Engineer: What is the target, and where does the binder sit?

Analyst: It is a recombinase-like domain-containing protein from Alphaproteobacteria, possibly just one domain of it. The binder, a 119-residue nanobody, sits on a largely helical surface where hydrophobic side chains lie among charged ones. All structures and binding effects here are computed, not measured, and may be mistaken.

Engineer: Here is the target sequence: MSDIHSRLRNQSLGRPLTPEERALADALEAIFRTGTADFEELARALERDRVQRPSGAVGAWSAAVLEQELARINTSLDQAYAENGIGA

And here is the starting nanobody: QVQLQESGGGLVQSGGSLRLSCAASRNVISRSDVGWYRQAPGNQRELVASISSGGTTNYVDSVKGRFTISRDIAENTVYLQMNSLNPEDTAVYYCKGVIDLGIVEFEYWGKGTQVTVSS

A model of the two together, with the target as the first chain:
């Protein structure tokens, strides 16, 4: 049986998410509940919902922008984890 | 909408082979960790084999050497080649995909395909 769902990752983070990063995570989870994980469709939904880019950069959401924002956030989280992680 | 559709199940005699397919409705396989799971009546659904988004495969001991997971990114499909089947392999087989974006994780399942192995 097909069961499409999303959930916020239960994570051992090296730092707290910023409010903008949390808003992006919440928005992505909400969009995924509609059955969408295609990055072009995710980006269109983020733009429609006027979700703020966590980097603070100007410009519309696109699949490429979403990949860039996620990569930037994940690099920052990985660096924080390496500095502060304790067996998590 | 992301949908997974399993196919290739059916009735096969012991010692036989089947190839299962798990086709995604969207171009998501390259981003997904994909696993095949099976559920026999009265049992919990259990992992059988997985392939990570980077291509690394893993198998449970009971199928090692008999089953091979593979993927075709261009066709958005993951396969499970099942050889030397025995009646204990009888189950509904499901595929599951996970896209891990770091701050959020997407998980999606297929509807399953029946595999029945007769003695």

With each chain numbered sequentially, not by an antibody scheme, what touches what?

Analyst: In CDR3, Leu101, Ile103, Val104 and Phe106 cover a target patch that includes Leu24, Ala25, Leu28, Phe32, Phe39 and Leu70. In CDR1, Arg26 and Arg31 form salt bridges with the target's Glu41 and Glu67, respectively. Each trial mutates the template, meaning the best design so far, and is compared with it.

Engineer: The first trial is Phe106Arg, in CDR3. What happens?

Analyst: The predicted effect is negative. Phe106 lies against the target's Leu28 and Phe32, whereas the arginine variant has no reliable pose. A charged group is probably a poor substitute for a ring on that oily surface.

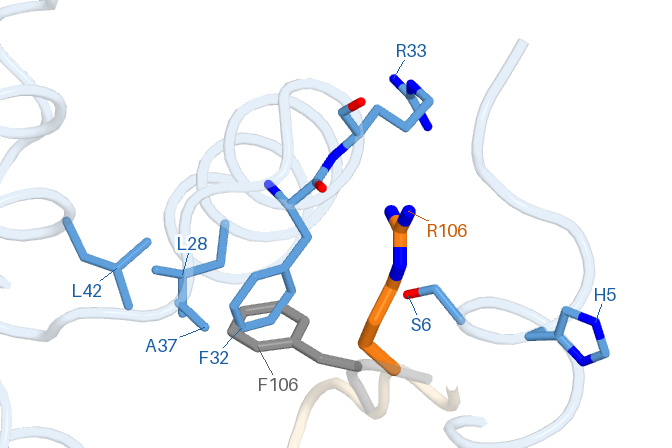
Phe106Arg near the target's Leu28, Phe32 and Arg33, with the old side chain gray, the new one orange and target residues blue. Dashes in these pictures mark polar contacts in a single prediction; the text counts only contacts that most of the models share.

Engineer: What about Leu101Phe, Glu105Ser and Phe106Lys together, all in CDR3?

Analyst: Computed binding goes down sharply. In the template, Leu101 touches the target's Phe39 and Leu70 and makes a backbone hydrogen bond to its Asn74, while Glu105 has no lasting partner. The variant cannot be placed with confidence, and this trial cannot divide the blame.

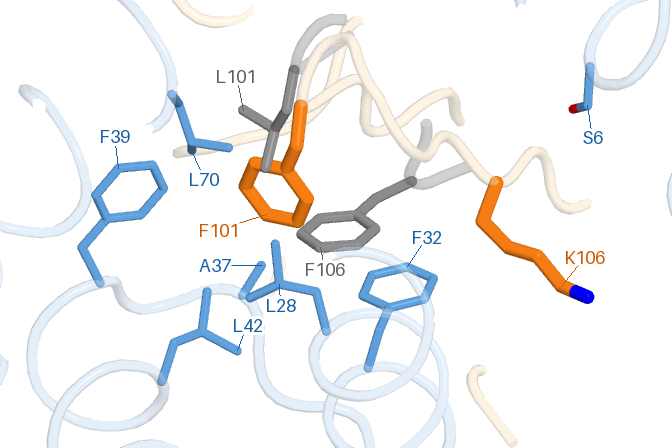
Leu101Phe and Phe106Lys, with the target's Leu28, Phe32, Phe39 and Leu70.

Engineer: And Phe106Lys alone?

Analyst: It is predicted to be deleterious. The pose shifts, and lysine keeps the contact with the target's Phe32 but loses Leu28. The nanobody's Val104 picks up the target's Ala25 and Phe32, apparently without making up for the ring. The drop is smaller than with the triple mutation, so the other two changes probably add harm there.

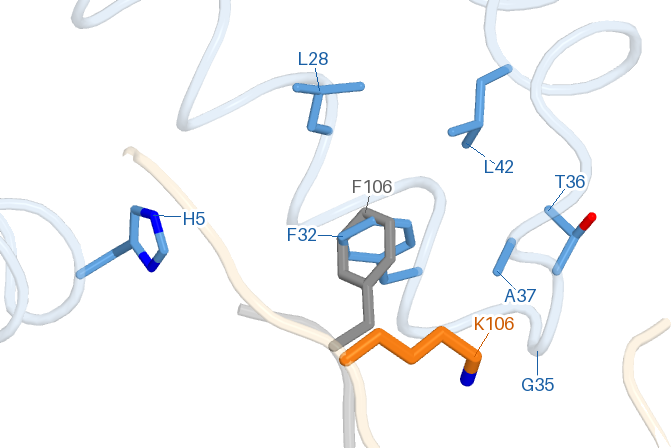
Phe106Lys beside the target's Leu28 and Phe32.

Engineer: How does Asn27Gly in CDR1 fare with Gly102Arg and Glu105Arg in CDR3?

Analyst: The modelled interaction gets stronger, and this becomes the template. Gly102 only grazes the target, but Arg102 lies along its Asn74 and Leu77 and forms a salt bridge with its Asp78. Positions 27 and 105 have no stable contact before or after. As the pose shifts, Ile103 gains the target's Ile73, while Leu101 loses the target's Leu70 and the hydrogen bond to Asn74. No single mutation can be credited from this trial.

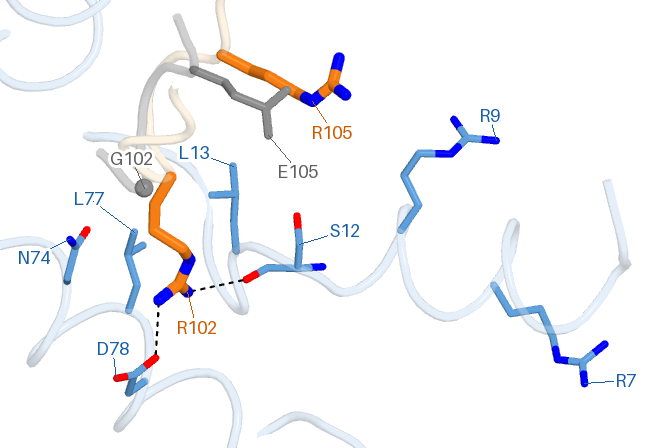
Gly102Arg and Glu105Arg, with the target's Arg9, Asn74, Leu77 and Asp78.

Engineer: What does the reversal, Arg102Gly, do?

Analyst: It is predicted to be neutral, so the template keeps Arg102. The salt bridge disappears and Ile103 loses the target's Ile73, but Leu101 regains both lost contacts. The two arrangements seem to be a fair trade. This suggests that the earlier gain owes more to Asn27Gly, Glu105Arg or both than to the conspicuous salt bridge.

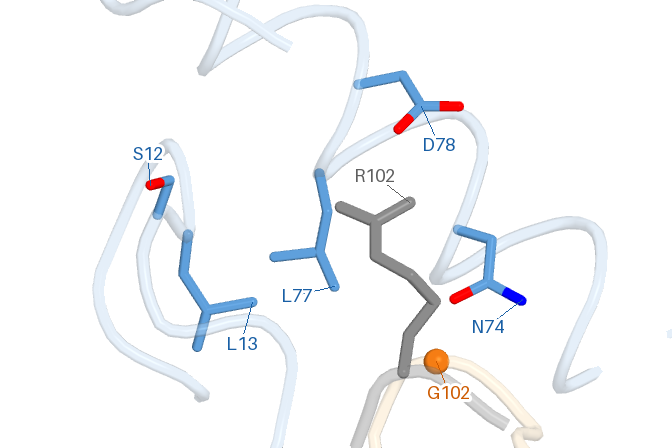
Arg102Gly near the target's Asn74, Leu77 and Asp78.

Engineer: Next come Arg26Tyr and Arg31Trp in CDR1, with Ile103Asn in CDR3.

Analyst: The predicted effect is strongly negative, and no trustworthy pose emerges. The mutations remove the arginines that pair with the target's Glu41 and Glu67. They also put a polar amide where Ile103 nestles among the target's Leu17, Leu24, Ala25, Leu70 and Ile73. Any of these losses could matter.

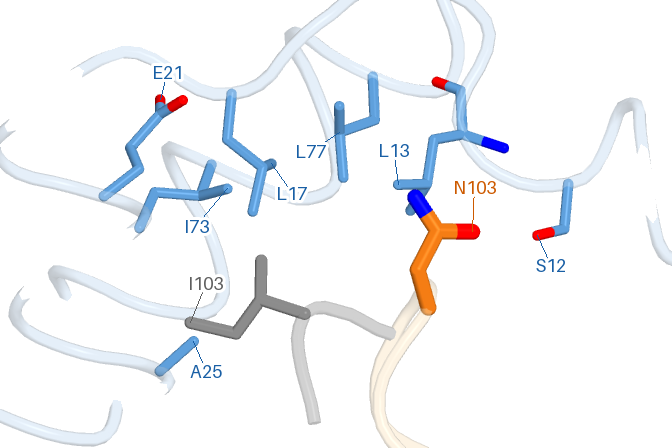
Ile103Asn laid onto the earlier design's pose, near the target's Leu17, Ala25 and Ile73.

Engineer: What comes of Arg26Asn, Leu101Phe and, at the end of CDR3, Tyr108Ser?

Analyst: That variant is predicted to bind more weakly. Asn26 exchanges the salt bridge with the target's Glu41 for hydrogen bonds to its loop backbone at Gly35, Ala37 and Asp38. Phe101 keeps the target's Phe32 and Phe39 and adds Leu28 and Leu70, while Ser108 loses the tyrosine's faint contacts. The lost charge pair may outweigh the additions, though no mutation is isolated.

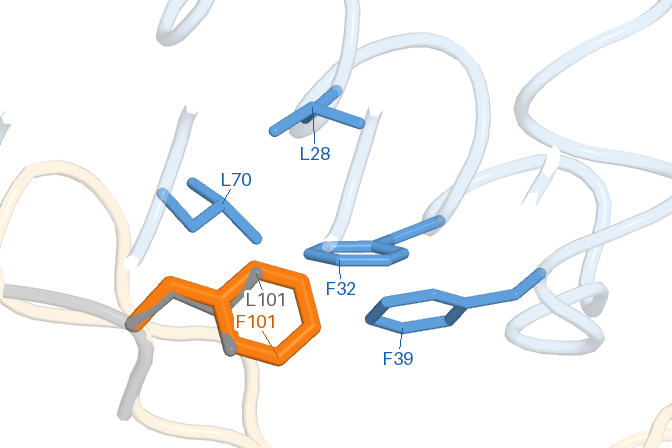
Leu101Phe among the target's Leu28, Phe32, Phe39 and Leu70.

Engineer: How about Val104Tyr, in CDR3?

Analyst: The modelled interaction gets much weaker. Valine fits against the target's Ala25, Leu28, Glu29 and Phe32, and tyrosine retains only the last two. The pose moves, Leu101 trades the target's Phe39 for Leu70, and the nanobody's Arg105 ends up near the target's like-charged Arg9. The ring is probably too big for this spot on the helix.

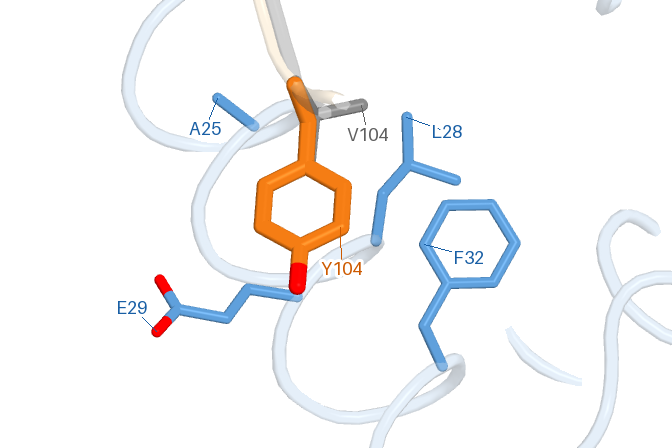
Val104Tyr against the target's Ala25, Leu28, Glu29 and Phe32.

Engineer: And Arg26Tyr with Phe106Glu and Tyr108Val?

Analyst: Computed binding falls a long way. Tyr26 gives up the salt bridge and lies on the target's Phe39 and Glu67, both of which the nanobody's Arg31 loses in the shifted pose. Glu106 puts a negative charge near the target's Glu29, and Val108 touches its Ala37. Lost salt bridges and repulsion are both plausible causes.

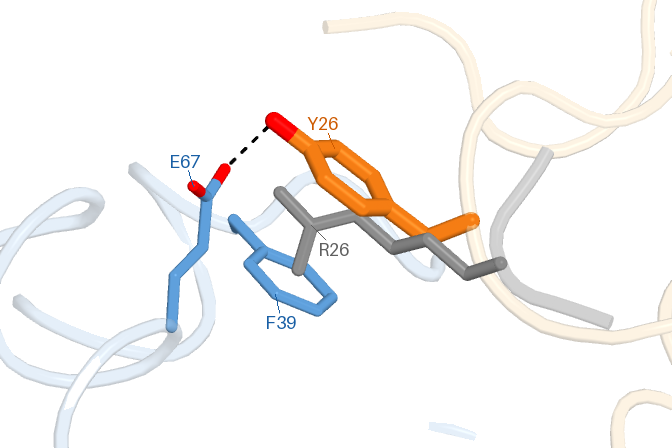
Arg26Tyr, with the old binder laid onto the new pose, beside the target's Phe39 and Glu67.

Engineer: What about Arg31Gln, Leu101Gln and Tyr108Asp?

Analyst: The set is predicted to be highly deleterious, and its pose is uncertain. Gln31 lacks the charge that pairs with the target's Glu67, and Gln101 is polar where leucine meets the target's Phe32 and Phe39. Asp108 replaces a ring that makes only light contact. The first two look costlier, but that is an inference from chemistry.

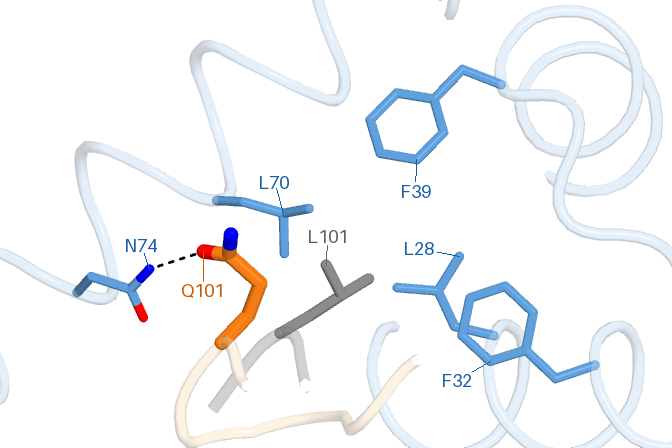
Leu101Gln with the target's Leu28, Phe32, Phe39 and Leu70.

Engineer: What does Ile103Phe do by itself?

Analyst: The nanobody is predicted to bind far more weakly. Phenylalanine keeps most of the isoleucine's partners but loses the target's Leu24, and Leu101 moves from the target's Phe39 to Leu70. Those changes look modest for so large a drop. Perhaps a flat, rigid ring cannot settle as deeply as the branched chain.

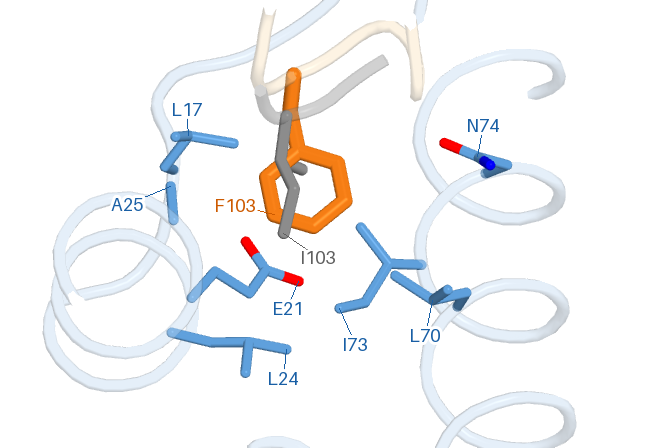
Ile103Phe among the target's Leu17, Leu24, Ala25, Leu70 and Ile73.

Engineer: And Leu101Ile, Val104Ile and Tyr108Pro?

Analyst: The predicted effect is negative and large. Leu101 and Val104 both touch the target's Phe32 in the template, but the variant has no dependable pose, so contacts cannot explain the result. Altered branching or extra bulk may spoil a close fit, or proline may distort the base of the loop.

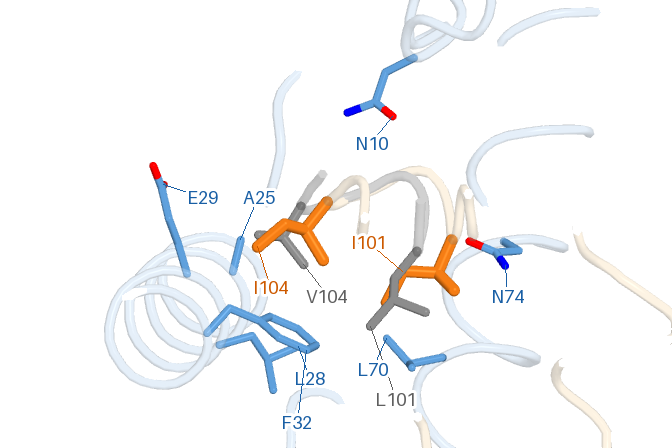
Val104Ile and Leu101Ile near the target's Ala25, Leu28, Phe32 and Leu70.

Engineer: What happens with Lys96Asp, at the start of CDR3?

Analyst: It is predicted to be beneficial, and the variant becomes the template. Lys96 has no consistent target contact, and Asp96 merely brushes the target's Ile4. Elsewhere, Glu107 now rests against the target's His5 and hydrogen bonds to it, and Phe106 gains the target's Glu29. The benefit seems indirect: reversing the charge may help the target's N-terminal helix settle against the nanobody.

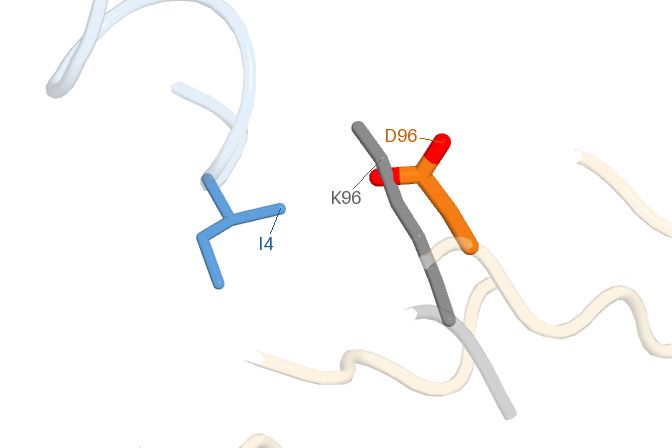
Lys96Asp beside the target's Ile4.

Engineer: What about Glu107Tyr, also in CDR3?

Analyst: Computed binding goes down. Tyrosine loses the hydrogen bond to the target's His5 and only skims that residue, Ser2 and Ile4. The nanobody's Val28 gains the target's Ala37, apparently too little to compensate. A carboxylate seems the better partner for this histidine.

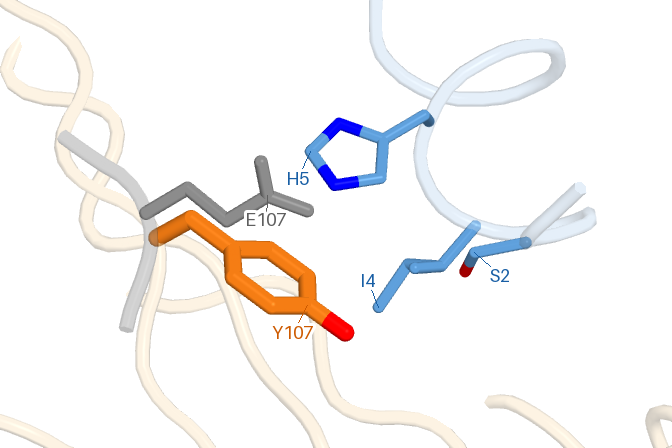
Glu107Tyr near the target's Ser2, Ile4 and His5.

Engineer: How does Val28Ile in CDR1 fare with Asp100Thr and Phe106Val in CDR3?

Analyst: The modelled interaction weakens greatly. Ile28 makes firmer contact with the target's Ala37, and Thr100, like the aspartate, hardly reaches the target. Val106 keeps the target's Glu29 and Phe32 but loses Arg33. Other contacts go too, including the hydrogen bond from the nanobody's Ser25 to the target's Gly35. Losing the ring at 106 is a likely contributor, given the earlier single mutations there.

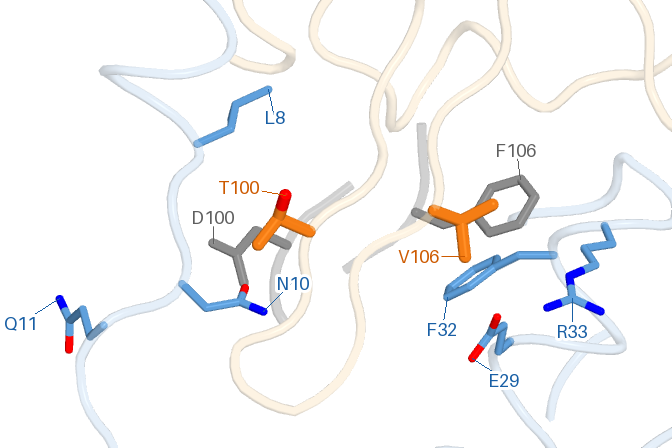
Phe106Val and Asp100Thr, with the target's Leu8, Gln11, Glu29, Phe32 and Arg33.

Engineer: And Arg105Lys?

Analyst: It is predicted to bind more weakly. In this template, Arg105 lies against the target's Leu8 and hydrogen bonds to its backbone. Lysine keeps the charge and the packing but not that bond, and Ser25 again loses its bond to the target's Gly35. The reach and hydrogen-bonding geometry of arginine probably matter beyond its charge.

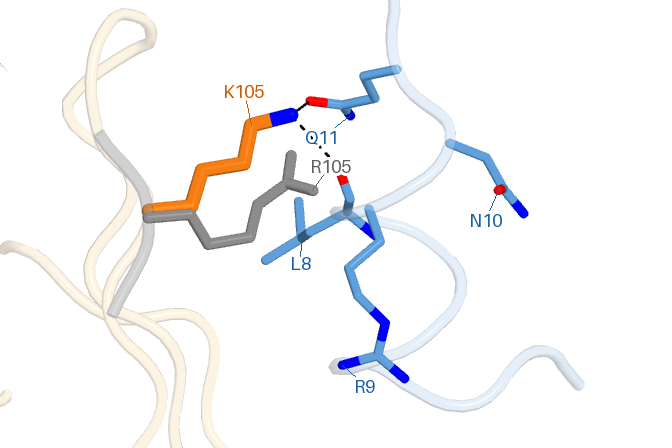
Arg105Lys with the target's Leu8, Arg9, Asn10 and Gln11.

Engineer: Which design comes out best overall?

Analyst: The one carrying Asn27Gly, Lys96Asp, Gly102Arg and Glu105Arg. It is predicted to bind much more tightly than the start, with moderate confidence in the modelled interface. Its sequence is: QVQLQESGGGLVQSGGSLRLSCAASRGVISRSDVGWYRQAPGNQRELVASISSGGTTNYVDSVKGRFTISRDIAENTVYLQMNSLNPEDTAVYYCDGVIDLRIVRFEYWGKGTQVTVSS

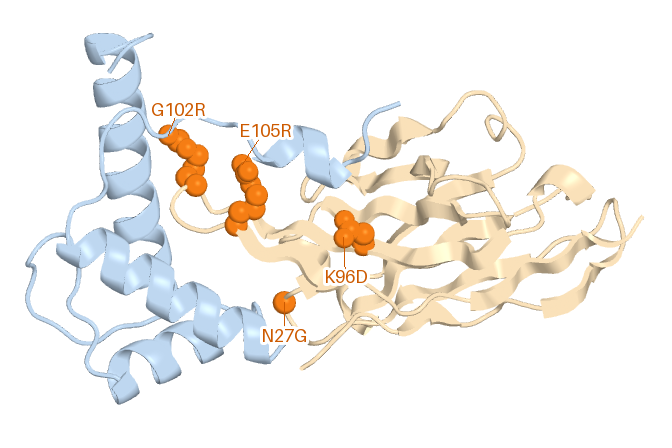
The whole final complex, with the target pale blue, the nanobody pale orange and side chains that differ from the start as orange spheres.

Engineer: So what does this target want from a binder?

Analyst: The predictions favor a closely fitted hydrophobic CDR3: Ile103 between the target's Leu24 and Leu70, a compact Val104 by its Ala25 and Leu28, and an aromatic Phe106 on its Phe32. Leu101 also meets that phenylalanine, though it is never changed alone.

Around this core, they favor Arg105 bonded to the target's Leu8 backbone, Glu107 paired with its His5, and aspartate over lysine at nanobody position 96. Arg26 and Arg31 seem worth keeping opposite the target's Glu41 and Glu67, although that evidence comes from combined mutations. Position 102 accepts arginine or glycine.

They argue against larger rings at 103 or 104, charged residues at 106, and assuming that a similar side chain will preserve a hydrogen bond.